# Mutating a minibinder against a Bacillaceae transcriptional regulator

The target was a transcriptional regulator from Bacillaceae, or possibly one domain of it.

Target sequence: MELNLVELPDHEKKIYEQIKKLSNPEKQMLWYLIKKTNIEGIALNPKIEKEMISLIKQEFIVINEIYKGEGFSFFILQKAPYLLRQLKKLGN

Starting minibinder: MSREEAERLRRIFIHIAMATDGFWDPDPEGRRELIRRFRELKRVRSVEELRRYFPFESDRELRRLYEAVRRVSVRGFVEYLDRLERQ

This is the structural model for those sequences.
Amino acid sequence: MELNLVELPDHEKKIYEQIKKLSNPEKQMLWYLIKKTNIEGIALNPKIEKEMISLIKQEFIVINEIYKGEGFSFFILQKAPYLLRQLKKLGN
Amino acid sequence: MSREEAERLRRIFIHIAMATDGFWDPDPEGRRELIRRFRELKRVRSVEELRRYFPFESDRELRRLYEAVRRVSVRGFVEYLDRLERQ
């Protein structure tokens, strides 16, 4: 497996453990957003899905309030950039 | 193993792992869960039925996943997991 948890910063390991506690639909929503995250760590979605509510509350995704276009823009795993990079590599 | 088969196996693995404890918890129990999940996917008979397992995937990706699951055997998936564990 390409995910290297030993090399993550301690605070990112903690975030990873919190993600493991999400329901399967919440994990799938997060994974969907991770796969479409651009190089700046931002993903767009047409609306806020109910599976996103827990992700927002736990700050796994954060509304990008600067965005002025249609739909919603989110910073993805903003506090866990190394984890985000490794997960995106798995999606390729 | 061909490049095409490797790609099918990786696609199946990633979709299952991200939705189960298997990827997030790589231990013997997680491995059994991945195999159990793959066996469930082998029973799916349509792309629409597969949508229930992956509600947010694009139609294009869902069709690609369905075709990959149809072409990969349980034994092939188990062998793939064995290779990943040896790395």

All structures and binding outcomes here came from computational prediction, not from measurement.

## Trp24Phe

The first candidate, Trp24Phe, ranked far lower than the starting design, which remained the incumbent. From a binder loop, Trp24 had packed against the target's Tyr16, Ile19, Lys20, Lys27 and Leu87, with a backbone hydrogen bond to Tyr16. With phenylalanine, the binder could not be placed reliably. The smaller ring probably could not span the surface that tryptophan covered.

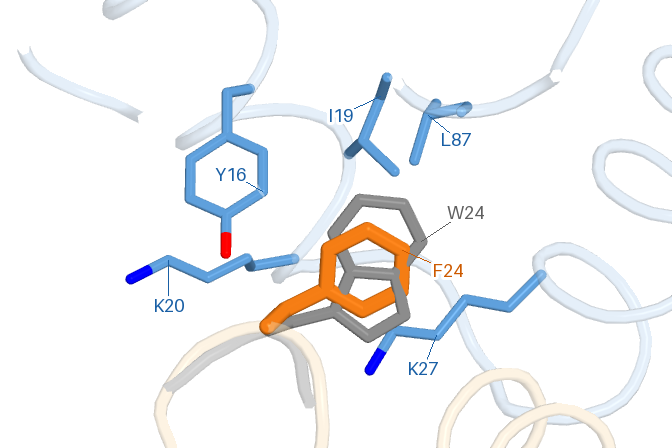
Trp24Phe beside the target's Tyr16, Ile19, Lys20, Lys27 and Leu87, with the old side chain in gray, the new one in orange and target residues in blue. In every panel, a dashed line is a polar contact in that particular model; the text follows the consensus of the predictions, so the two can differ.

## Leu84Phe

Leu84Phe was predicted to be harmful and was dropped. Leu84, in the binder's fifth helix, had only grazed the target's Met1, yet the mutant gave no dependable complex. So slight a contact does not explain the result, though a bulkier ring may have disturbed the binder's own packing.

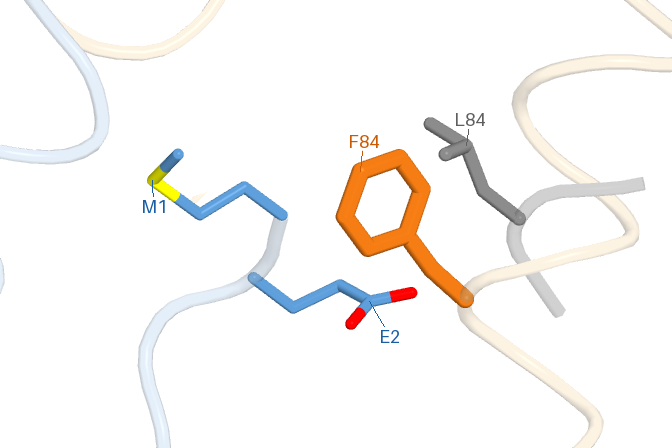
Leu84Phe near the target's Met1 and Glu2.

## Glu57Tyr

With Glu57Tyr, the design ranked far below the incumbent. Glu57, in a binder loop, had formed a salt bridge with the target's Lys35, and the mutant's position on the target was uncertain. Tyrosine lacks the negative charge that complements lysine, so losing that pairing was a likely cause.

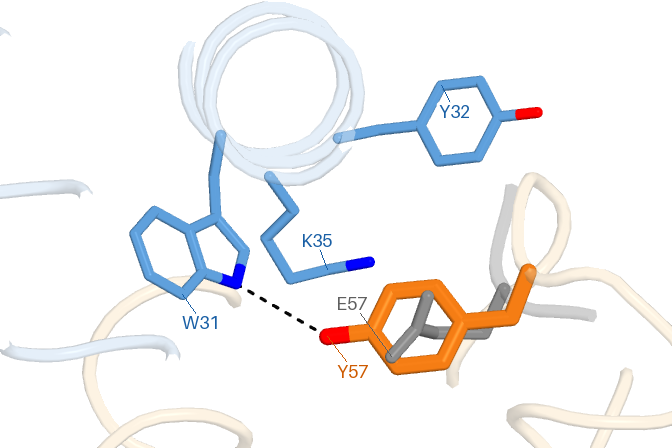
Glu57Tyr with the target's Trp31, Tyr32 and Lys35.

## Met18Gln

Met18Gln was predicted to be very harmful. Met18, in the binder's first helix, had rested against the target's Trp31 and Leu87, whereas the glutamine version found no convincing placement. Glutamine has a similar length but ends in a polar amide, which presumably suited these hydrophobic neighbors poorly.

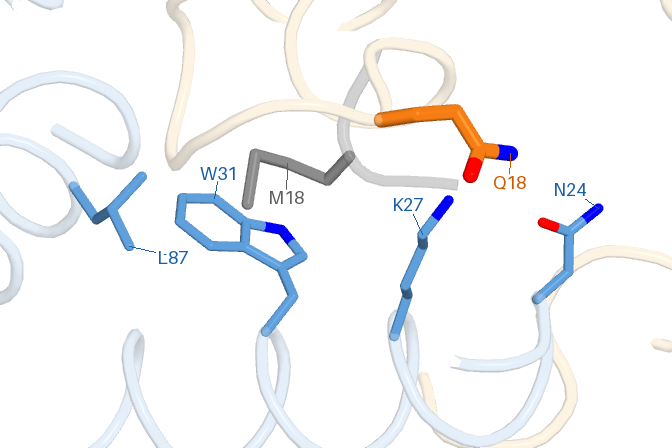
Met18Gln laid onto the earlier design's pose, with the target's Asn24, Lys27, Trp31 and Leu87.

## Phe56Gly

The Phe56Gly candidate also ranked much lower. The binder's Phe56 had reached from its loop to lie against the target's Gln28, Met29, Tyr32 and Glu51. Without it, no trustworthy complex emerged. Glycine removes the whole side chain and makes a loop more flexible, and either effect could have mattered.

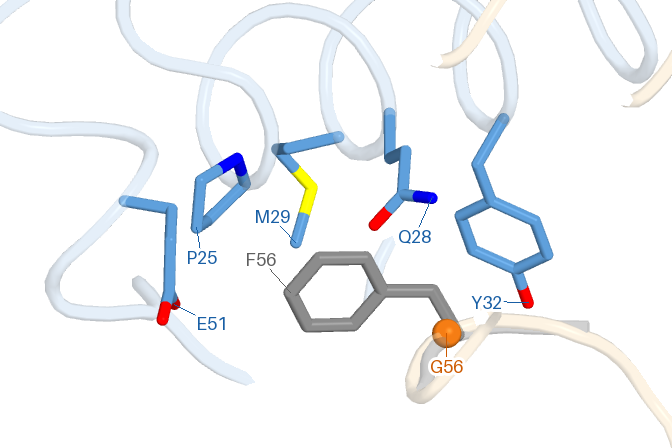
Phe56Gly laid onto the earlier design's pose, with the target's Pro25, Gln28, Met29, Tyr32 and Glu51.

## Phe56Tyr

Phe56Tyr, too, was predicted to be strongly harmful, leaving the starting design in place. Tyrosine kept the ring that had met the target's Met29 and Tyr32 and added only a hydroxyl, yet the binder again lacked a reliable placement. Together, these substitutions suggested a snug site that needed a ring but could not accommodate a polar tip.

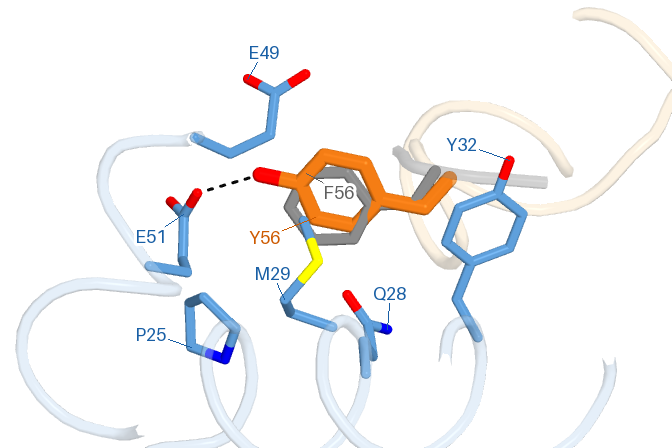
Phe56Tyr among the target's Pro25, Gln28, Met29, Tyr32, Glu49 and Glu51.

## Phe13Tyr

Phe13Tyr ranked far higher and became the new incumbent. In the binder's first helix, Phe13 had packed on the target's Met1, while Tyr13 made no consistent contact with the target in this candidate. The contacts therefore do not explain the gain. A hydroxyl might simply have suited a partly exposed position better.

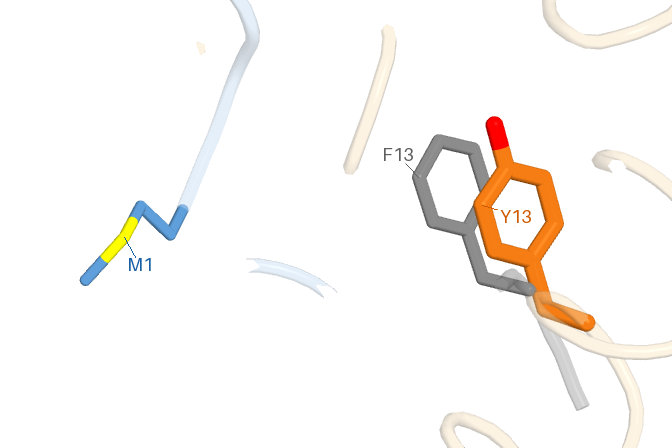
Phe13Tyr near the target's Met1.

## Phe54His

Against the Tyr13 incumbent, Phe54His was predicted to be very harmful and was discarded. The binder's Phe54, a loop residue, had only brushed the target's Gln28, but histidine left the complex poorly defined. The more polar ring may have unsettled the loop that presented the binder's Phe56 and Glu57.

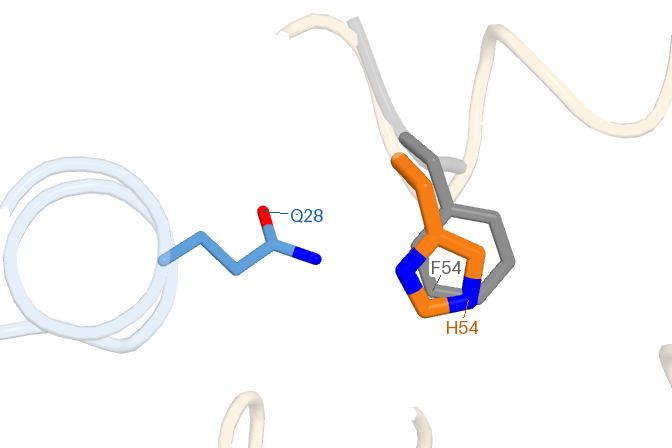
Phe54His beside the target's Gln28.

## Asp21Asn

Asp21Asn was predicted to be helpful, and it joined Tyr13 in the incumbent. Asp21, in a binder loop, had made a salt bridge with the target's Lys27. Asn21 hydrogen-bonded to that lysine and also to the backbone of the target's Lys20. Unlike a carboxylate, an amide can donate hydrogen bonds as well as accept them, so the added backbone link plausibly outweighed the lost charge.

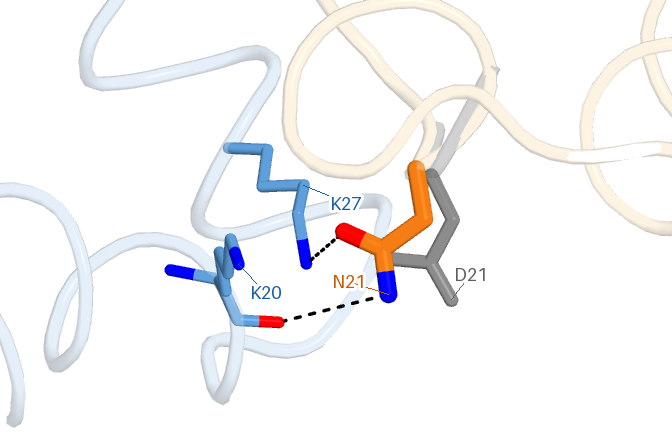
Asp21Asn with the target's Lys20 and Lys27.

## Trp24Phe with Tyr13 and Asn21

Repeated on the updated incumbent, Trp24Phe again ranked far lower. The binder's tryptophan had still been packing on the target's Tyr16, Ile19, Lys27 and Leu87, with its backbone bond to Tyr16. Phenylalanine once more gave no credible complex, so the gains elsewhere had apparently not made the larger ring dispensable.

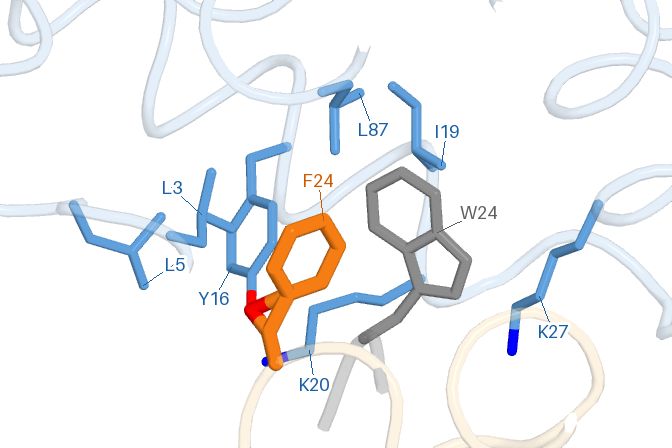
Trp24Phe among the target's Leu3, Leu5, Tyr16, Ile19, Lys20, Lys27 and Leu87.

## Met18Val

Met18Val was predicted to do considerable harm. Like the incumbent's methionine, valine packed on the target's Trp31, and the binder's Ala19 even gained a backbone hydrogen bond to the target's Asn24. However, the binder's Arg10 and Tyr13, both against the target's Met1 in the incumbent, lost that packing, and its Asn21 lost the bond to the target's Lys20 backbone. A short, branched side chain may have shifted how the helix sat, so hydrophobicity alone seemed insufficient.

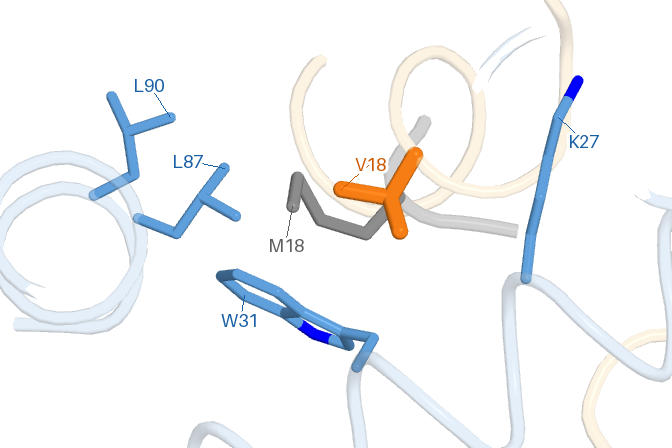
Met18Val with the target's Lys27, Trp31, Leu87 and Leu90.

## Glu33Arg

Glu33Arg ranked far beneath the incumbent. From the binder's second helix, Glu33 had hydrogen-bonded to the target's Asn24, and with arginine the binding arrangement became uncertain. Arginine is longer and cannot stand in as a hydrogen-bond acceptor, and its positive charge may also have been unwelcome near the target's lysines.

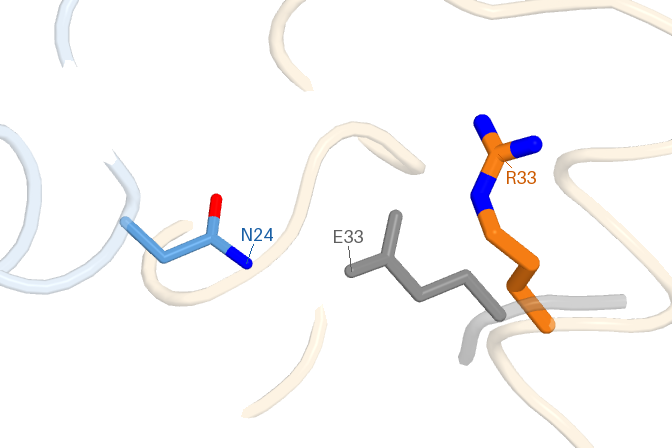
Glu33Arg near the target's Asn24.

## Met18Gly

The prediction for Met18Gly was that it would be severely harmful. Where methionine had packed on the target's Trp31, glycine made only glancing contact with Lys27, Gln28 and Trp31. The binder's Arg10 gained packing on the target's Asn92, and its Ile14 gained packing on Gly91 and a backbone hydrogen bond to Trp31. Meanwhile, the binder's Asn21 lost its bond to the target's Lys20 backbone, and its Phe23 left the target's Leu3. The helix probably resettled around the gap without making up for it.

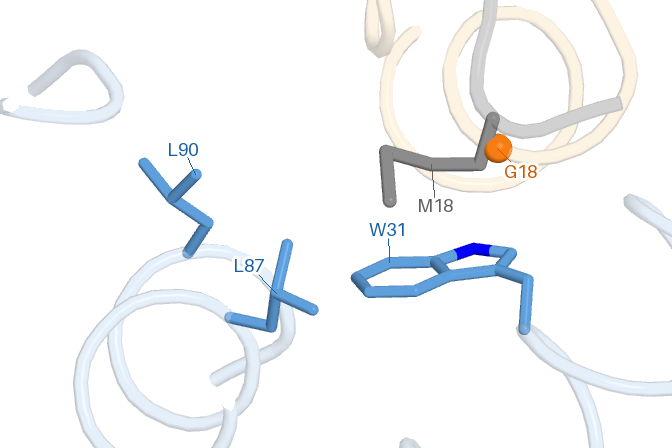
Met18Gly with the target's Trp31, Leu87 and Leu90.

## Pro55Ser

With Pro55Ser, the ranking fell far lower and the incumbent stayed. The binder's Pro55 had scarcely reached the target's Gln28, yet serine produced no reliable complex. Proline restricts the backbone, so its role may have been to hold the loop in shape for the neighboring Phe56.

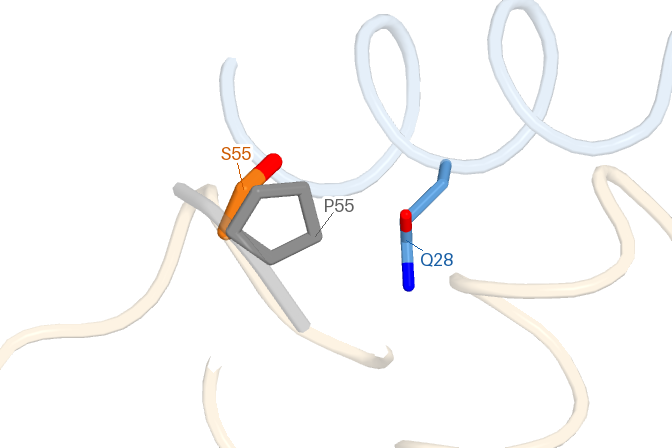
Pro55Ser laid onto the earlier design's pose, near the target's Gln28.

## Ala19Val

Ala19Val was predicted to be highly harmful. Ala19, in the binder's first helix, had packed on the target's Gln28. Valine touched both Gln28 and Asn24, and the binder's Trp24 gained contact with the target's Leu3. But Trp24 lost the target's Lys27, the binder's Tyr13 lost the target's Met1, and its Asn21 lost the bond to the target's Lys20 backbone. The extra bulk probably acted as a wedge, adding local contact while displacing its neighbors.

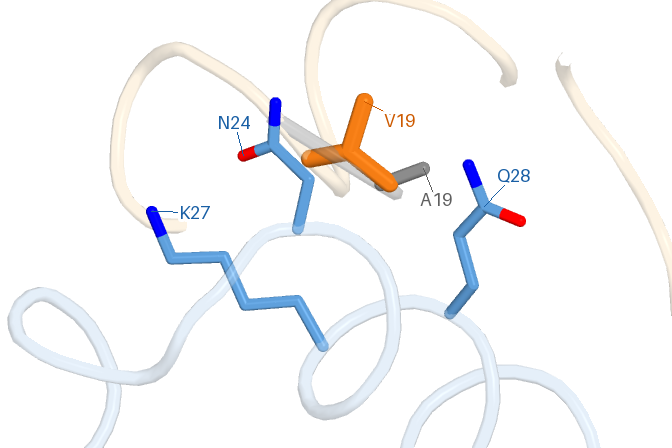
Ala19Val with the target's Asn24, Lys27 and Gln28.

## Met18Gln with Tyr13 and Asn21

On this background, Met18Gln ranked far lower and was not kept. Glutamine preserved methionine's packing on the target's Trp31 and added a hydrogen bond to it, and the binder's Phe23 also reached Trp31. In exchange, the binder's Ile14 lost Trp31, its Phe23 lost the target's Leu3, and its Asn21 lost the bond to the target's Lys20 backbone. Taken with valine and glycine, this suggested that the position needed both length and nonpolar character.

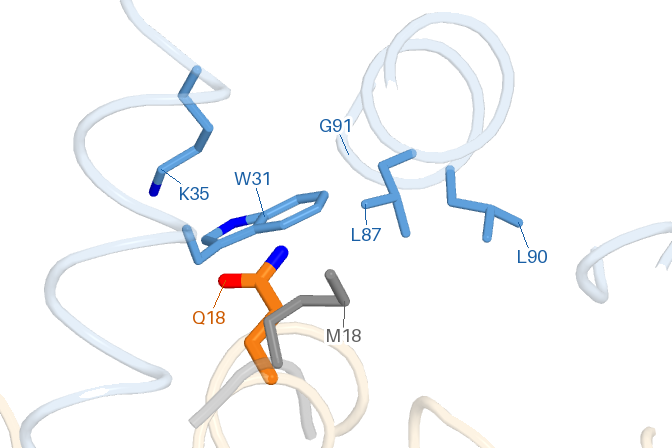
Met18Gln with the target's Trp31, Lys35, Leu87, Leu90 and Gly91.

## The final design

The best design carried Phe13Tyr and Asp21Asn. It ranked far higher than the start, and its interface was predicted with confidence.

Final sequence: MSREEAERLRRIYIHIAMATNGFWDPDPEGRRELIRRFRELKRVRSVEELRRYFPFESDRELRRLYEAVRRVSVRGFVEYLDRLERQ

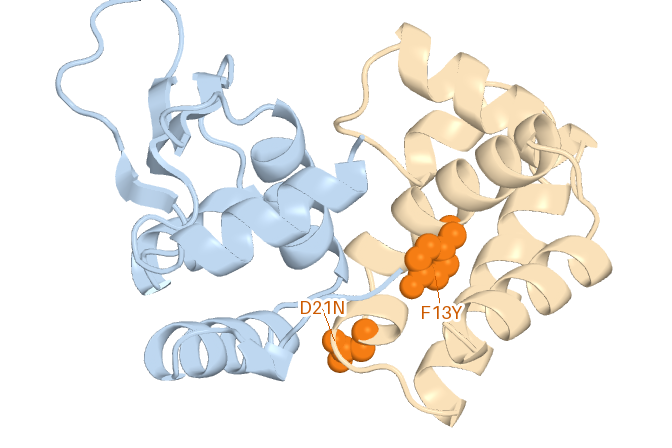
The whole final complex, with the target in pale blue, the binder in pale orange and the side chains that differ from the start as orange spheres.

## What this target wants from a binder

The predictions favored a large aromatic, tryptophan, at binder position 24, against the target's Tyr16, Ile19, Lys27 and Leu87. They favored phenylalanine at 56, against the target's Met29 and Tyr32, and a long, nonpolar methionine at 18, on the target's Trp31. Binder position 19 did better small, and position 13 did better as tyrosine, for reasons the contacts left open.

Among the binder's polar residues, the predictions preferred a neutral amide at 21 for the target's Lys20 backbone and Lys27, and glutamates at 33 and 57 for the target's Asn24 and Lys35, respectively. The binder's Arg10, Ile14, Phe23, Asp25, Tyr53 and Gln87 also made modelled contacts but were never varied.

The predictions argued against shrinking the side chains at binder positions 18, 24 and 56, adding polarity at 18 or 56, crowding 19, or giving up the acids at 33 and 57. They also favored keeping the binder's Phe54, Pro55 and Leu84, which hardly met the target but may have supported the residues that did.